The target is a molybdenum cofactor guanylyltransferase from Gammaproteobacteria: MNTDLTLLPPCSVLLLCGGRGLRMGGRDKGLLPWHGRPLIAWLADMAHEVSNDVLISCNRHEDEYARYSRHCLSDGNDDFSGPLAGIRTGLAHCRHTQLLVLPCDAPKVTTEILNALRVHSSAHQNQAVMLQQAQQWQPLFSLWPSHLGPALDQAWLAGERSPLRFLLAQQAQALQYPVGDSRLVNINNPEQLHAICP

The starting binder is an antibody Fv: VH: EVQLVESGAEVVKPGASVKMSCKASGYTFTDYNMHWIKQTPGQGLEWIGAIDPKDGETSYTQKFKVKATLTSDKSSSTAYMQLSSLTSEDSAVYFCARSFSPYVSFLAYWGQGTSVTVSS VL: DIVMTQSPASLTVSLGQRATISCRASKSIIVQSLNMLHWYQQRPGQPPKLLIYLAAVLNSGVPARFNGSGSGTDFTLNIHPVEEEDAATYYCQHNSRLPLTFGSGTKLEIK

Modelled complex:
Amino acid sequence: MNTDLTLLPPCSVLLLCGGRGLRMGGRDKGLLPWHGRPLIAWLADMAHEVSNDVLISCNRHEDEYARYSRHCLSDGNDDFSGPLAGIRTGLAHCRHTQLLVLPCDAPKVTTEILNALRVHSSAHQNQAVMLQQAQQWQPLFSLWPSHLGPALDQAWLAGERSPLRFLLAQQAQALQYPVGDSRLVNINNPEQLHAICP
Amino acid sequence: EVQLVESGAEVVKPGASVKMSCKASGYTFTDYNMHWIKQTPGQGLEWIGAIDPKDGETSYTQKFKVKATLTSDKSSSTAYMQLSSLTSEDSAVYFCARSFSPYVSFLAYWGQGTSVTVSS
Amino acid sequence: DIVMTQSPASLTVSLGQRATISCRASKSIIVQSLNMLHWYQQRPGQPPKLLIYLAAVLNSGVPARFNGSGSGTDFTLNIHPVEEEDAATYYCQHNSRLPLTFGSGTKLEIK
């Protein structure tokens, strides 16, 4: 009788790399080098520490992403659909009953944050959990029960494209983190690649 | 809503035993560990031990292994603690507390406390 | 057993100022990357109430003026701005292994 995180429900991890970046207008964001490695490499290493089912949502450079997980998923024509399309595909292919969702542009996220999402979810069974800093929701730092797949399919067919709006409609629970946590920073431009240390 | 309701205050003589109860409601009793904590003036909080109501497995702080016996009754959703061979050092407030989740044992919900006074 | 050392034992803070409470574990309390450090508030005549868990996560209904930080062995609870209802005793506690142990408490008074 002690805290043993191996007793938590097993989870899958979805890394969202299917952003709107065009190959010909710039490099795929997940493949940008950061301190000697692509952004996705940092995230994939961390994800593999907590899960045996790591999926990468990507629409380009599948051969490059395959180095970091053999489960690369494409939505085919989702360049304008946003991250909810990747999550929908992830829910359809994940092996476990819980799907952790992370963006590829937050390479400092740690296994502590993933396991905190899992611990918080264990007290709120059957509900999604998403990070919140103050009143700012972070829907792409979230844990989705896989049973949300059918509800997401229905919302998708009805025109829903916002992960945040969908999660709020499903009464997702907040995991409250302080504003300014360095592990939650996104890399959005070249200046940040240089300014943000591992 | 999770509630833990403890039995009433006890005044007992040295050498006696006392058995207190913690009745749980608002959740599936067998899914969560129940913890017991001693509070004395000036000594703060001491974890006595915990019970898993599913199978009756217990863990104790070494100091309390002989002093305390934890049991539970699934049918009434009630956890019990018996203290034996009471001395004045056992005079305290005793709390029951439920773990945060089925998998992680930090103390999210607390009973109101049972005051035990051992008077010579 | 892991010894949890709190400091100070008591402090008096003016309304609206910052209260800082420290907790140190005698050994690292990290389990699978999580800091297994939790903070409780106990007002007189009440049971303890969970404020912060996993070092930094605010429990439901806890005001944002409470802030937990730290990692490994050294942890801090900050309250800013301090309000009158914060007059209480604060305890840190770990659950990284058995037995669970608490710090000795910090009594916060408002002047």

Numbering runs sequentially along each chain; binder residues carry VH or VL, and all others belong to the target. The site combines the N-terminal stretch from Met1 to Pro9, a helical face from Thr111 to Ala123, and the strand at Leu175 to Tyr177 with the following Pro178. CDR-L1 and CDR-H3 lie against the helix and the N-terminal stretch, while CDR-L2 reaches the strand. All structures and outcomes here are computed rather than measured.

Trial 1 is VL Met36→Tyr, in CDR-L1, where the methionine only grazes Thr3. Applied to the starting design, it yields a much looser predicted binder and is dropped. The tyrosine just brushes Leu5. Although Met1 and Thr6 pick up contacts, VH Tyr103 loses Leu7 and Leu8, and VL Gln32 no longer packs on Leu5. A bulky, rigid ring here probably displaces the target's N-terminal stretch.

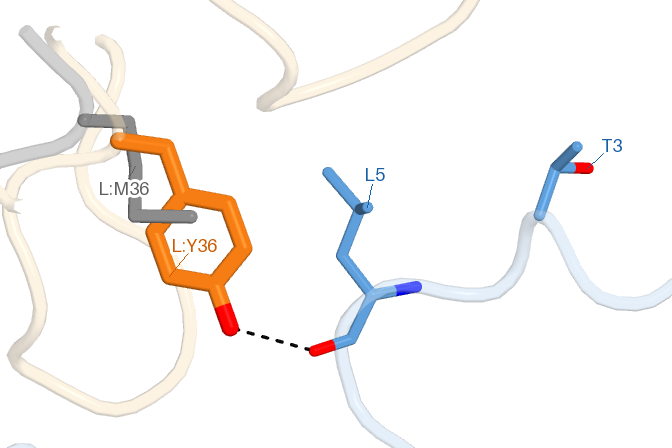
VL Met36→Tyr beside Thr3 and Leu5, with the old side chain gray, the new one orange and target residues blue. Here and below, any dashes link polar atoms that lie close in one sampled model; the text follows the consensus of the predictions, so the two can differ.

Trial 2 is VH Ser101→Thr, in CDR-H3. The serine hydrogen-bonds to Ser122 and packs against Ser122 and Ala123. With this mutation, affinity is expected to fall sharply, so the serine stays. The complex cannot be placed with confidence, which leaves the cause uncertain. Threonine keeps the hydroxyl, but its extra methyl may not fit so close to the helix.

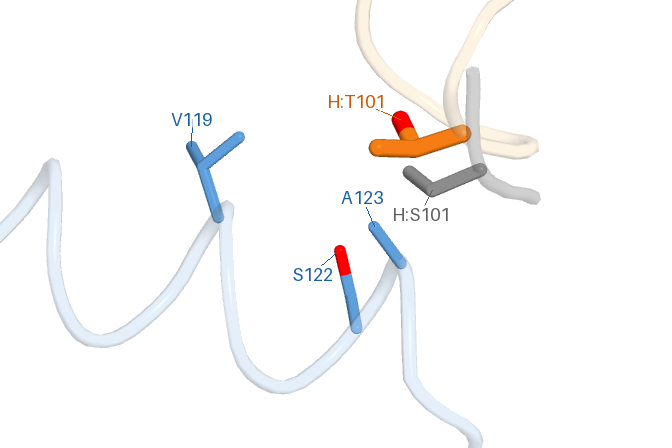
VH Ser101→Thr with Val119, Ser122 and Ala123.

Trial 3 is VL Leu58→Tyr, in CDR-L2, where the leucine makes only glancing contact with Gln176. Relative to the starting design, the mutant is predicted to bind better, and it becomes the working design. The tyrosine packs on Gln176, Tyr177 and Pro178, and its backbone hydrogen-bonds to that of Gln176. VL Ala56 gains Tyr177 and CDR-H3 gains Thr3, while contacts with Pro9 and Val119 are lost. Aromatic rings pack well against proline, and this one likely holds the loop close enough to the strand for the backbones to pair.

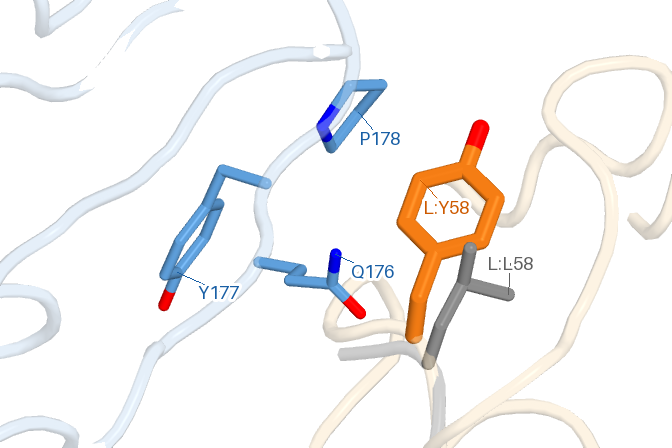
VL Leu58→Tyr with Gln176, Tyr177 and Pro178.

Trial 4 is VH Asn33→Met, at a CDR-H1 residue that packs on Met1. The result is a far looser predicted binder, which is set aside. The new methionine finds no stable contact, VH Ala50 loses Met1, and VH Val104 and VH Ser105 lose Thr3. The longer side chain may take up the space where the target's N-terminus sits.

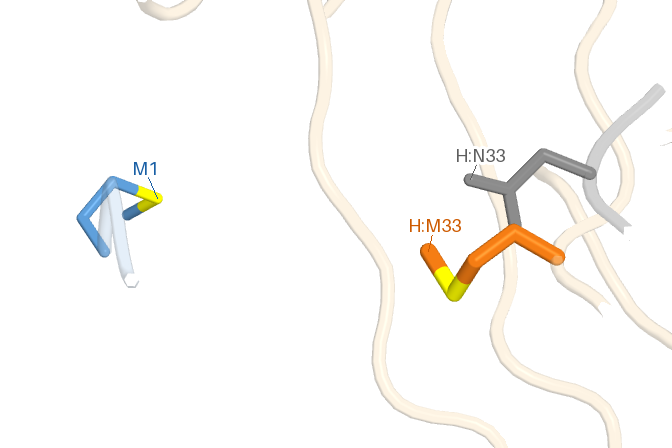
VH Asn33→Met near Met1.

Trial 5 is VL Tyr58→Thr, replacing the ring that lies on Gln176, Tyr177 and Pro178. Predicted affinity decreases, and the tyrosine is kept. Threonine makes no lasting contact with the target, and the surrounding contacts revert to those seen with leucine. The backbone bond to Gln176 goes too, suggesting that it depends on side-chain packing to hold it in place.

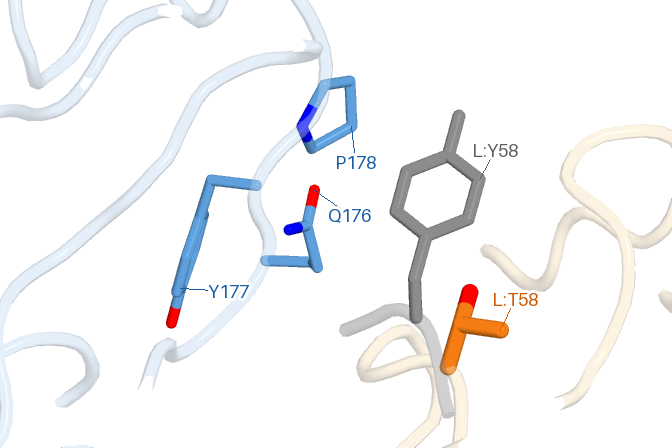
VL Tyr58→Thr with Gln176, Tyr177 and Pro178.

Trial 6 is VH Pro102→Leu, at a CDR-H3 proline that only skims Ser122. Against the working design, this is expected to bind much worse and is discarded. No reliable pose emerges, so the explanation is tentative. Proline restricts the backbone, and it may matter for shaping the loop so that VH Ser101 and VH Tyr103 both meet the target.

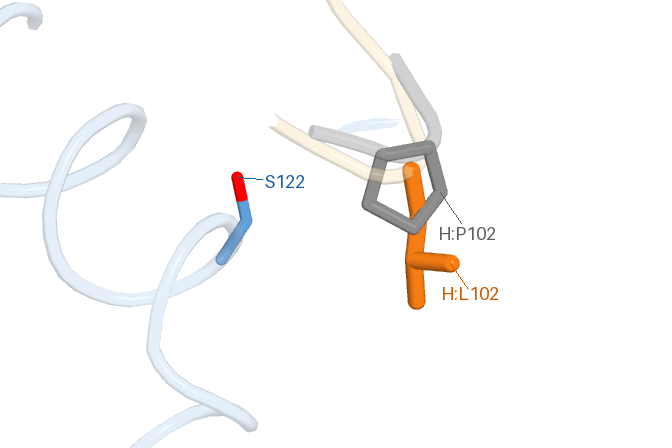
VH Pro102→Leu near Ser122.

Trial 7 is VL Gln32→Arg, in CDR-L1. The glutamine packs on Leu5, and its backbone hydrogen-bonds to Asn115. The mutation yields a tighter predicted binder and joins VL Tyr58 in the working design. Arginine makes the same contacts, while VH Tyr103 regains Pro9 and VL Leu54 regains Val119. Its positive charge might suit a site containing Asp4 and Glu112, but no salt bridge appears, and its own contacts do not explain the gain.

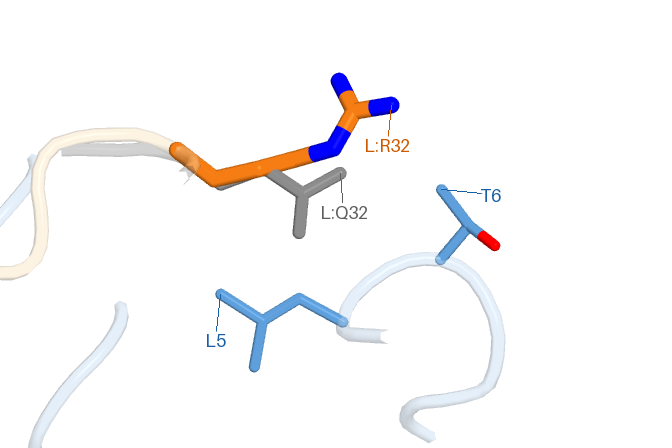
VL Gln32→Arg with Leu5 and Thr6.

Trial 8 is VL Met36→Leu; in the working design, this methionine packs on Thr3. Affinity is expected to stay about the same, and the mutation is not adopted. Leucine has no persistent target contact, while the backbone of VL Asn35 gains a hydrogen bond to Glu112. The Thr3 contact thus seems dispensable, and the earlier trouble with tyrosine more likely reflects the ring's bulk than the loss of methionine.

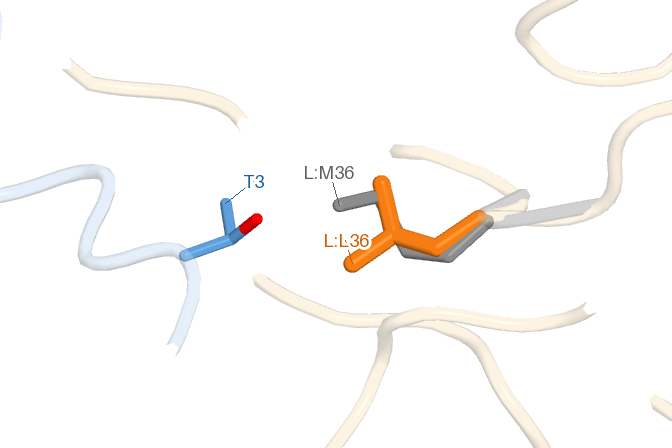
VL Met36→Leu near Thr3.

Trial 9 is VL Tyr58→Arg, at the residue that pairs with Gln176 and covers Tyr177 and Pro178. Compared with the working design, it is predicted to bind far worse, so the tyrosine remains. Arginine only brushes Gln176. Across the interface, VH Tyr103 loses its backbone bond to Asp4 and VH Val104 loses Thr3. Together with leucine and threonine, this suggests that the strand favors a broad, flat ring, for which length alone is no substitute.

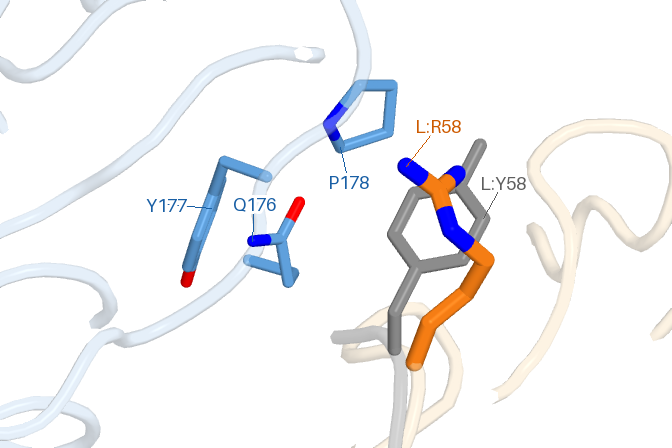
VL Tyr58→Arg with Gln176, Tyr177 and Pro178.

Trial 10 is VH Ala50→Phe, in CDR-H2, where the alanine packs on Met1. This gives a binder predicted to be about equivalent to the working design, which is left unchanged. Phenylalanine also packs on Met1, but VH Asn33 and VH Asp52 no longer do. The backbone bond to Asp4 is lost, and VL Arg32 gains Thr6. The ring appears to trade one set of contacts for another.

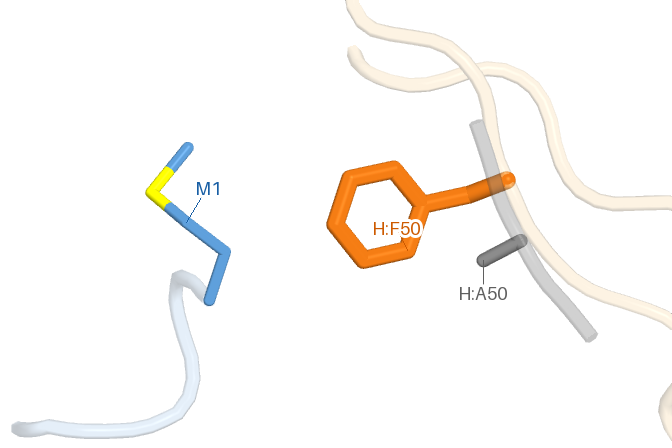
VH Ala50→Phe near Met1.

Trial 11 is VH Phe106→Trp, in CDR-H3, where the phenylalanine now touches Val119 only lightly. Computed affinity drops steeply, and the mutation is rejected. Tryptophan does pack on Val119, but VL Leu54 loses that same residue and VH Asp52 loses Met1. The larger ring may crowd a patch that its neighbors already cover.

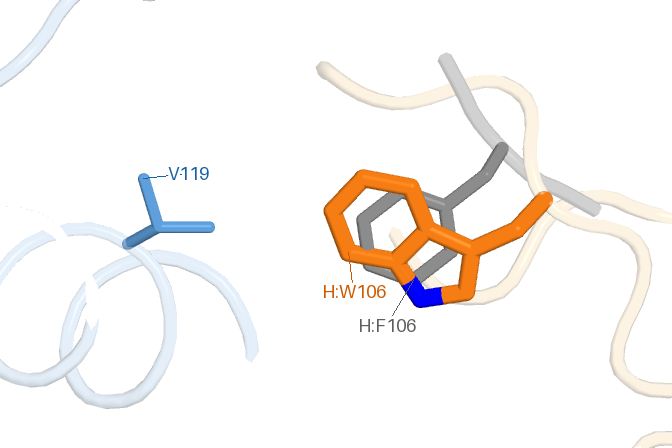
VH Phe106→Trp near Val119.

Trial 12 is VL Val57→Ile, at a CDR-L2 valine that packs on Leu175 and Tyr177. Relative to the working design, it is expected to bind much worse and is not kept. Isoleucine retains Leu175 but loses Tyr177. Contacts shift elsewhere too, with VH Asp52 losing Met1, VH Tyr103 losing Asp4 and VH Val104 losing Thr3, while other residues gain contacts. A changed fit on the strand may reseat the Fv, though the contacts hardly account for so large a penalty.

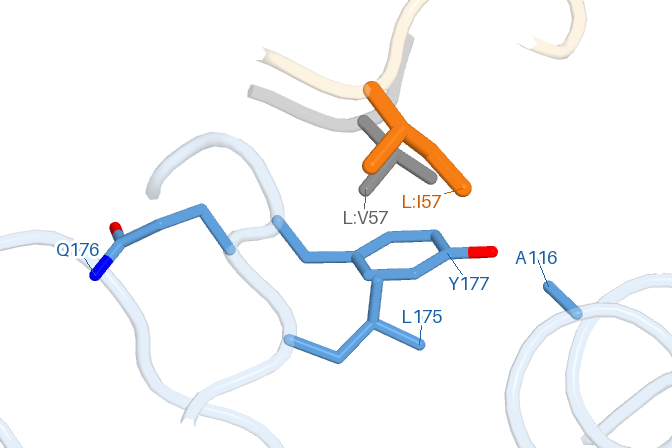
VL Val57→Ile with Ala116, Leu175, Gln176 and Tyr177.

Trial 13 is VL Val57→Tyr, replacing the same valine on Leu175 and Tyr177. It yields a looser predicted binder, so valine stays. Tyrosine keeps both contacts, packs on Glu112 and Ala116, and hydrogen-bonds to Glu112. Yet the same VH contacts with the N-terminal stretch disappear as with isoleucine. Both larger residues seem to disturb how the Fv sits, and tyrosine's added contacts may explain its smaller penalty.

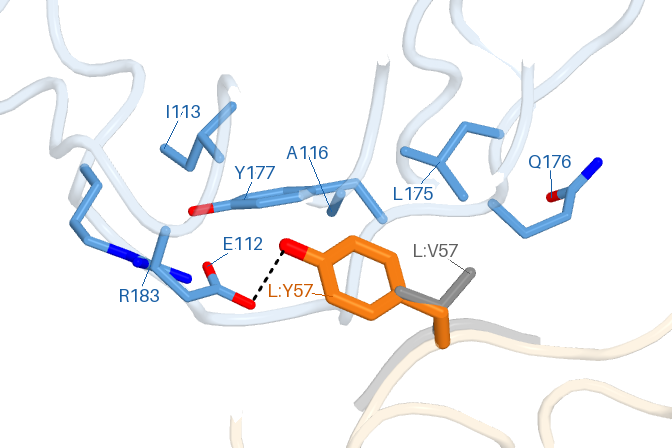
VL Val57→Tyr with Glu112, Ala116, Leu175 and Tyr177 among the surrounding residues.

Trial 14 is VL Leu100→Tyr, in CDR-L3, where the leucine just reaches Asn2. Predicted affinity is about unchanged, and the working design keeps leucine. Tyrosine hydrogen-bonds to both the backbone and side chain of Thr3, with no changes elsewhere. Such bonds may do little more than replace those the polar groups would make with water.

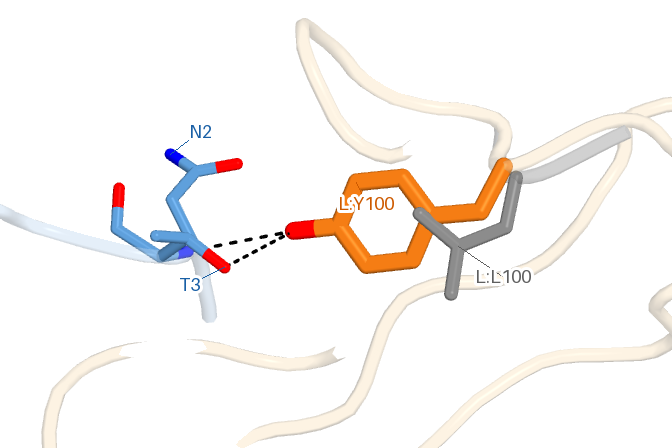
VL Leu100→Tyr with Asn2 and Thr3.

Trial 15 is VL Leu34→Gly, at a CDR-L1 leucine that packs against Leu5, Glu112, Asn115 and Ala116. Against the working design, it is predicted to bind far worse and is dropped. The modelled complex is too uncertain to read new contacts from. Glycine presumably leaves a gap where the leucine bridges the N-terminal stretch and the helix, and it may also loosen the loop.

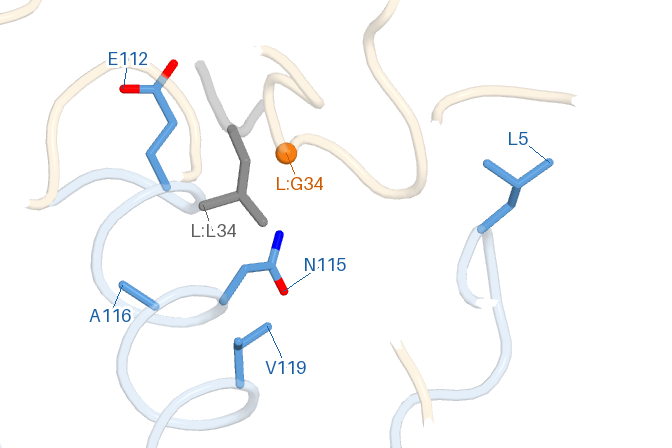
VL Leu34→Gly with Leu5, Glu112, Asn115, Ala116 and Val119.

The best design overall carries VL Leu58→Tyr and VL Gln32→Arg. It is predicted to bind far better than the starting Fv, with a confidently modelled interface.

Its sequence is: VH: EVQLVESGAEVVKPGASVKMSCKASGYTFTDYNMHWIKQTPGQGLEWIGAIDPKDGETSYTQKFKVKATLTSDKSSSTAYMQLSSLTSEDSAVYFCARSFSPYVSFLAYWGQGTSVTVSS VL: DIVMTQSPASLTVSLGQRATISCRASKSIIVRSLNMLHWYQQRPGQPPKLLIYLAAVYNSGVPARFNGSGSGTDFTLNIHPVEEEDAATYYCQHNSRLPLTFGSGTKLEIK

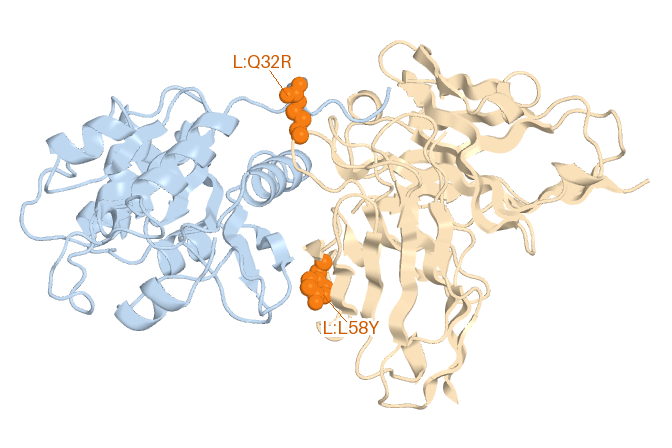
The final complex, with the target pale blue, the binder pale orange and the side chains of VL Arg32 and VL Tyr58 as orange spheres.

For this target, the predictions favor a binder that holds the strand, the helix and the N-terminal stretch together. On the strand, they favor tyrosine at VL 58, lying over Gln176 to Pro178 with its backbone paired to Gln176, and a compact valine at VL 57. On the helix, they favor the hydrophobic VL Leu34 bridging to Leu5, arginine over glutamine at VL 32, a small serine at VH 101 against Ser122, and proline at VH 102. VH Phe100, VH Tyr103 and VL Leu54 supply further packing, and VL Ser33, VL Asn35 and VL Tyr53 supply hydrogen bonds, though none of these is tested by mutation.

Around Met1 to Thr3, phenylalanine at VH 50, leucine at VL 36 and tyrosine at VL 100 are tolerated without predicted gain. The predictions argue against removing the ring at VL 58 or the side chain at VL 34, and against the bulkier replacements tried at VH 33, VH 101, VH 106, VL 36 and VL 57. Even a single extra methyl can be costly, and a new contact seems to help only when the rest of the interface stays well seated.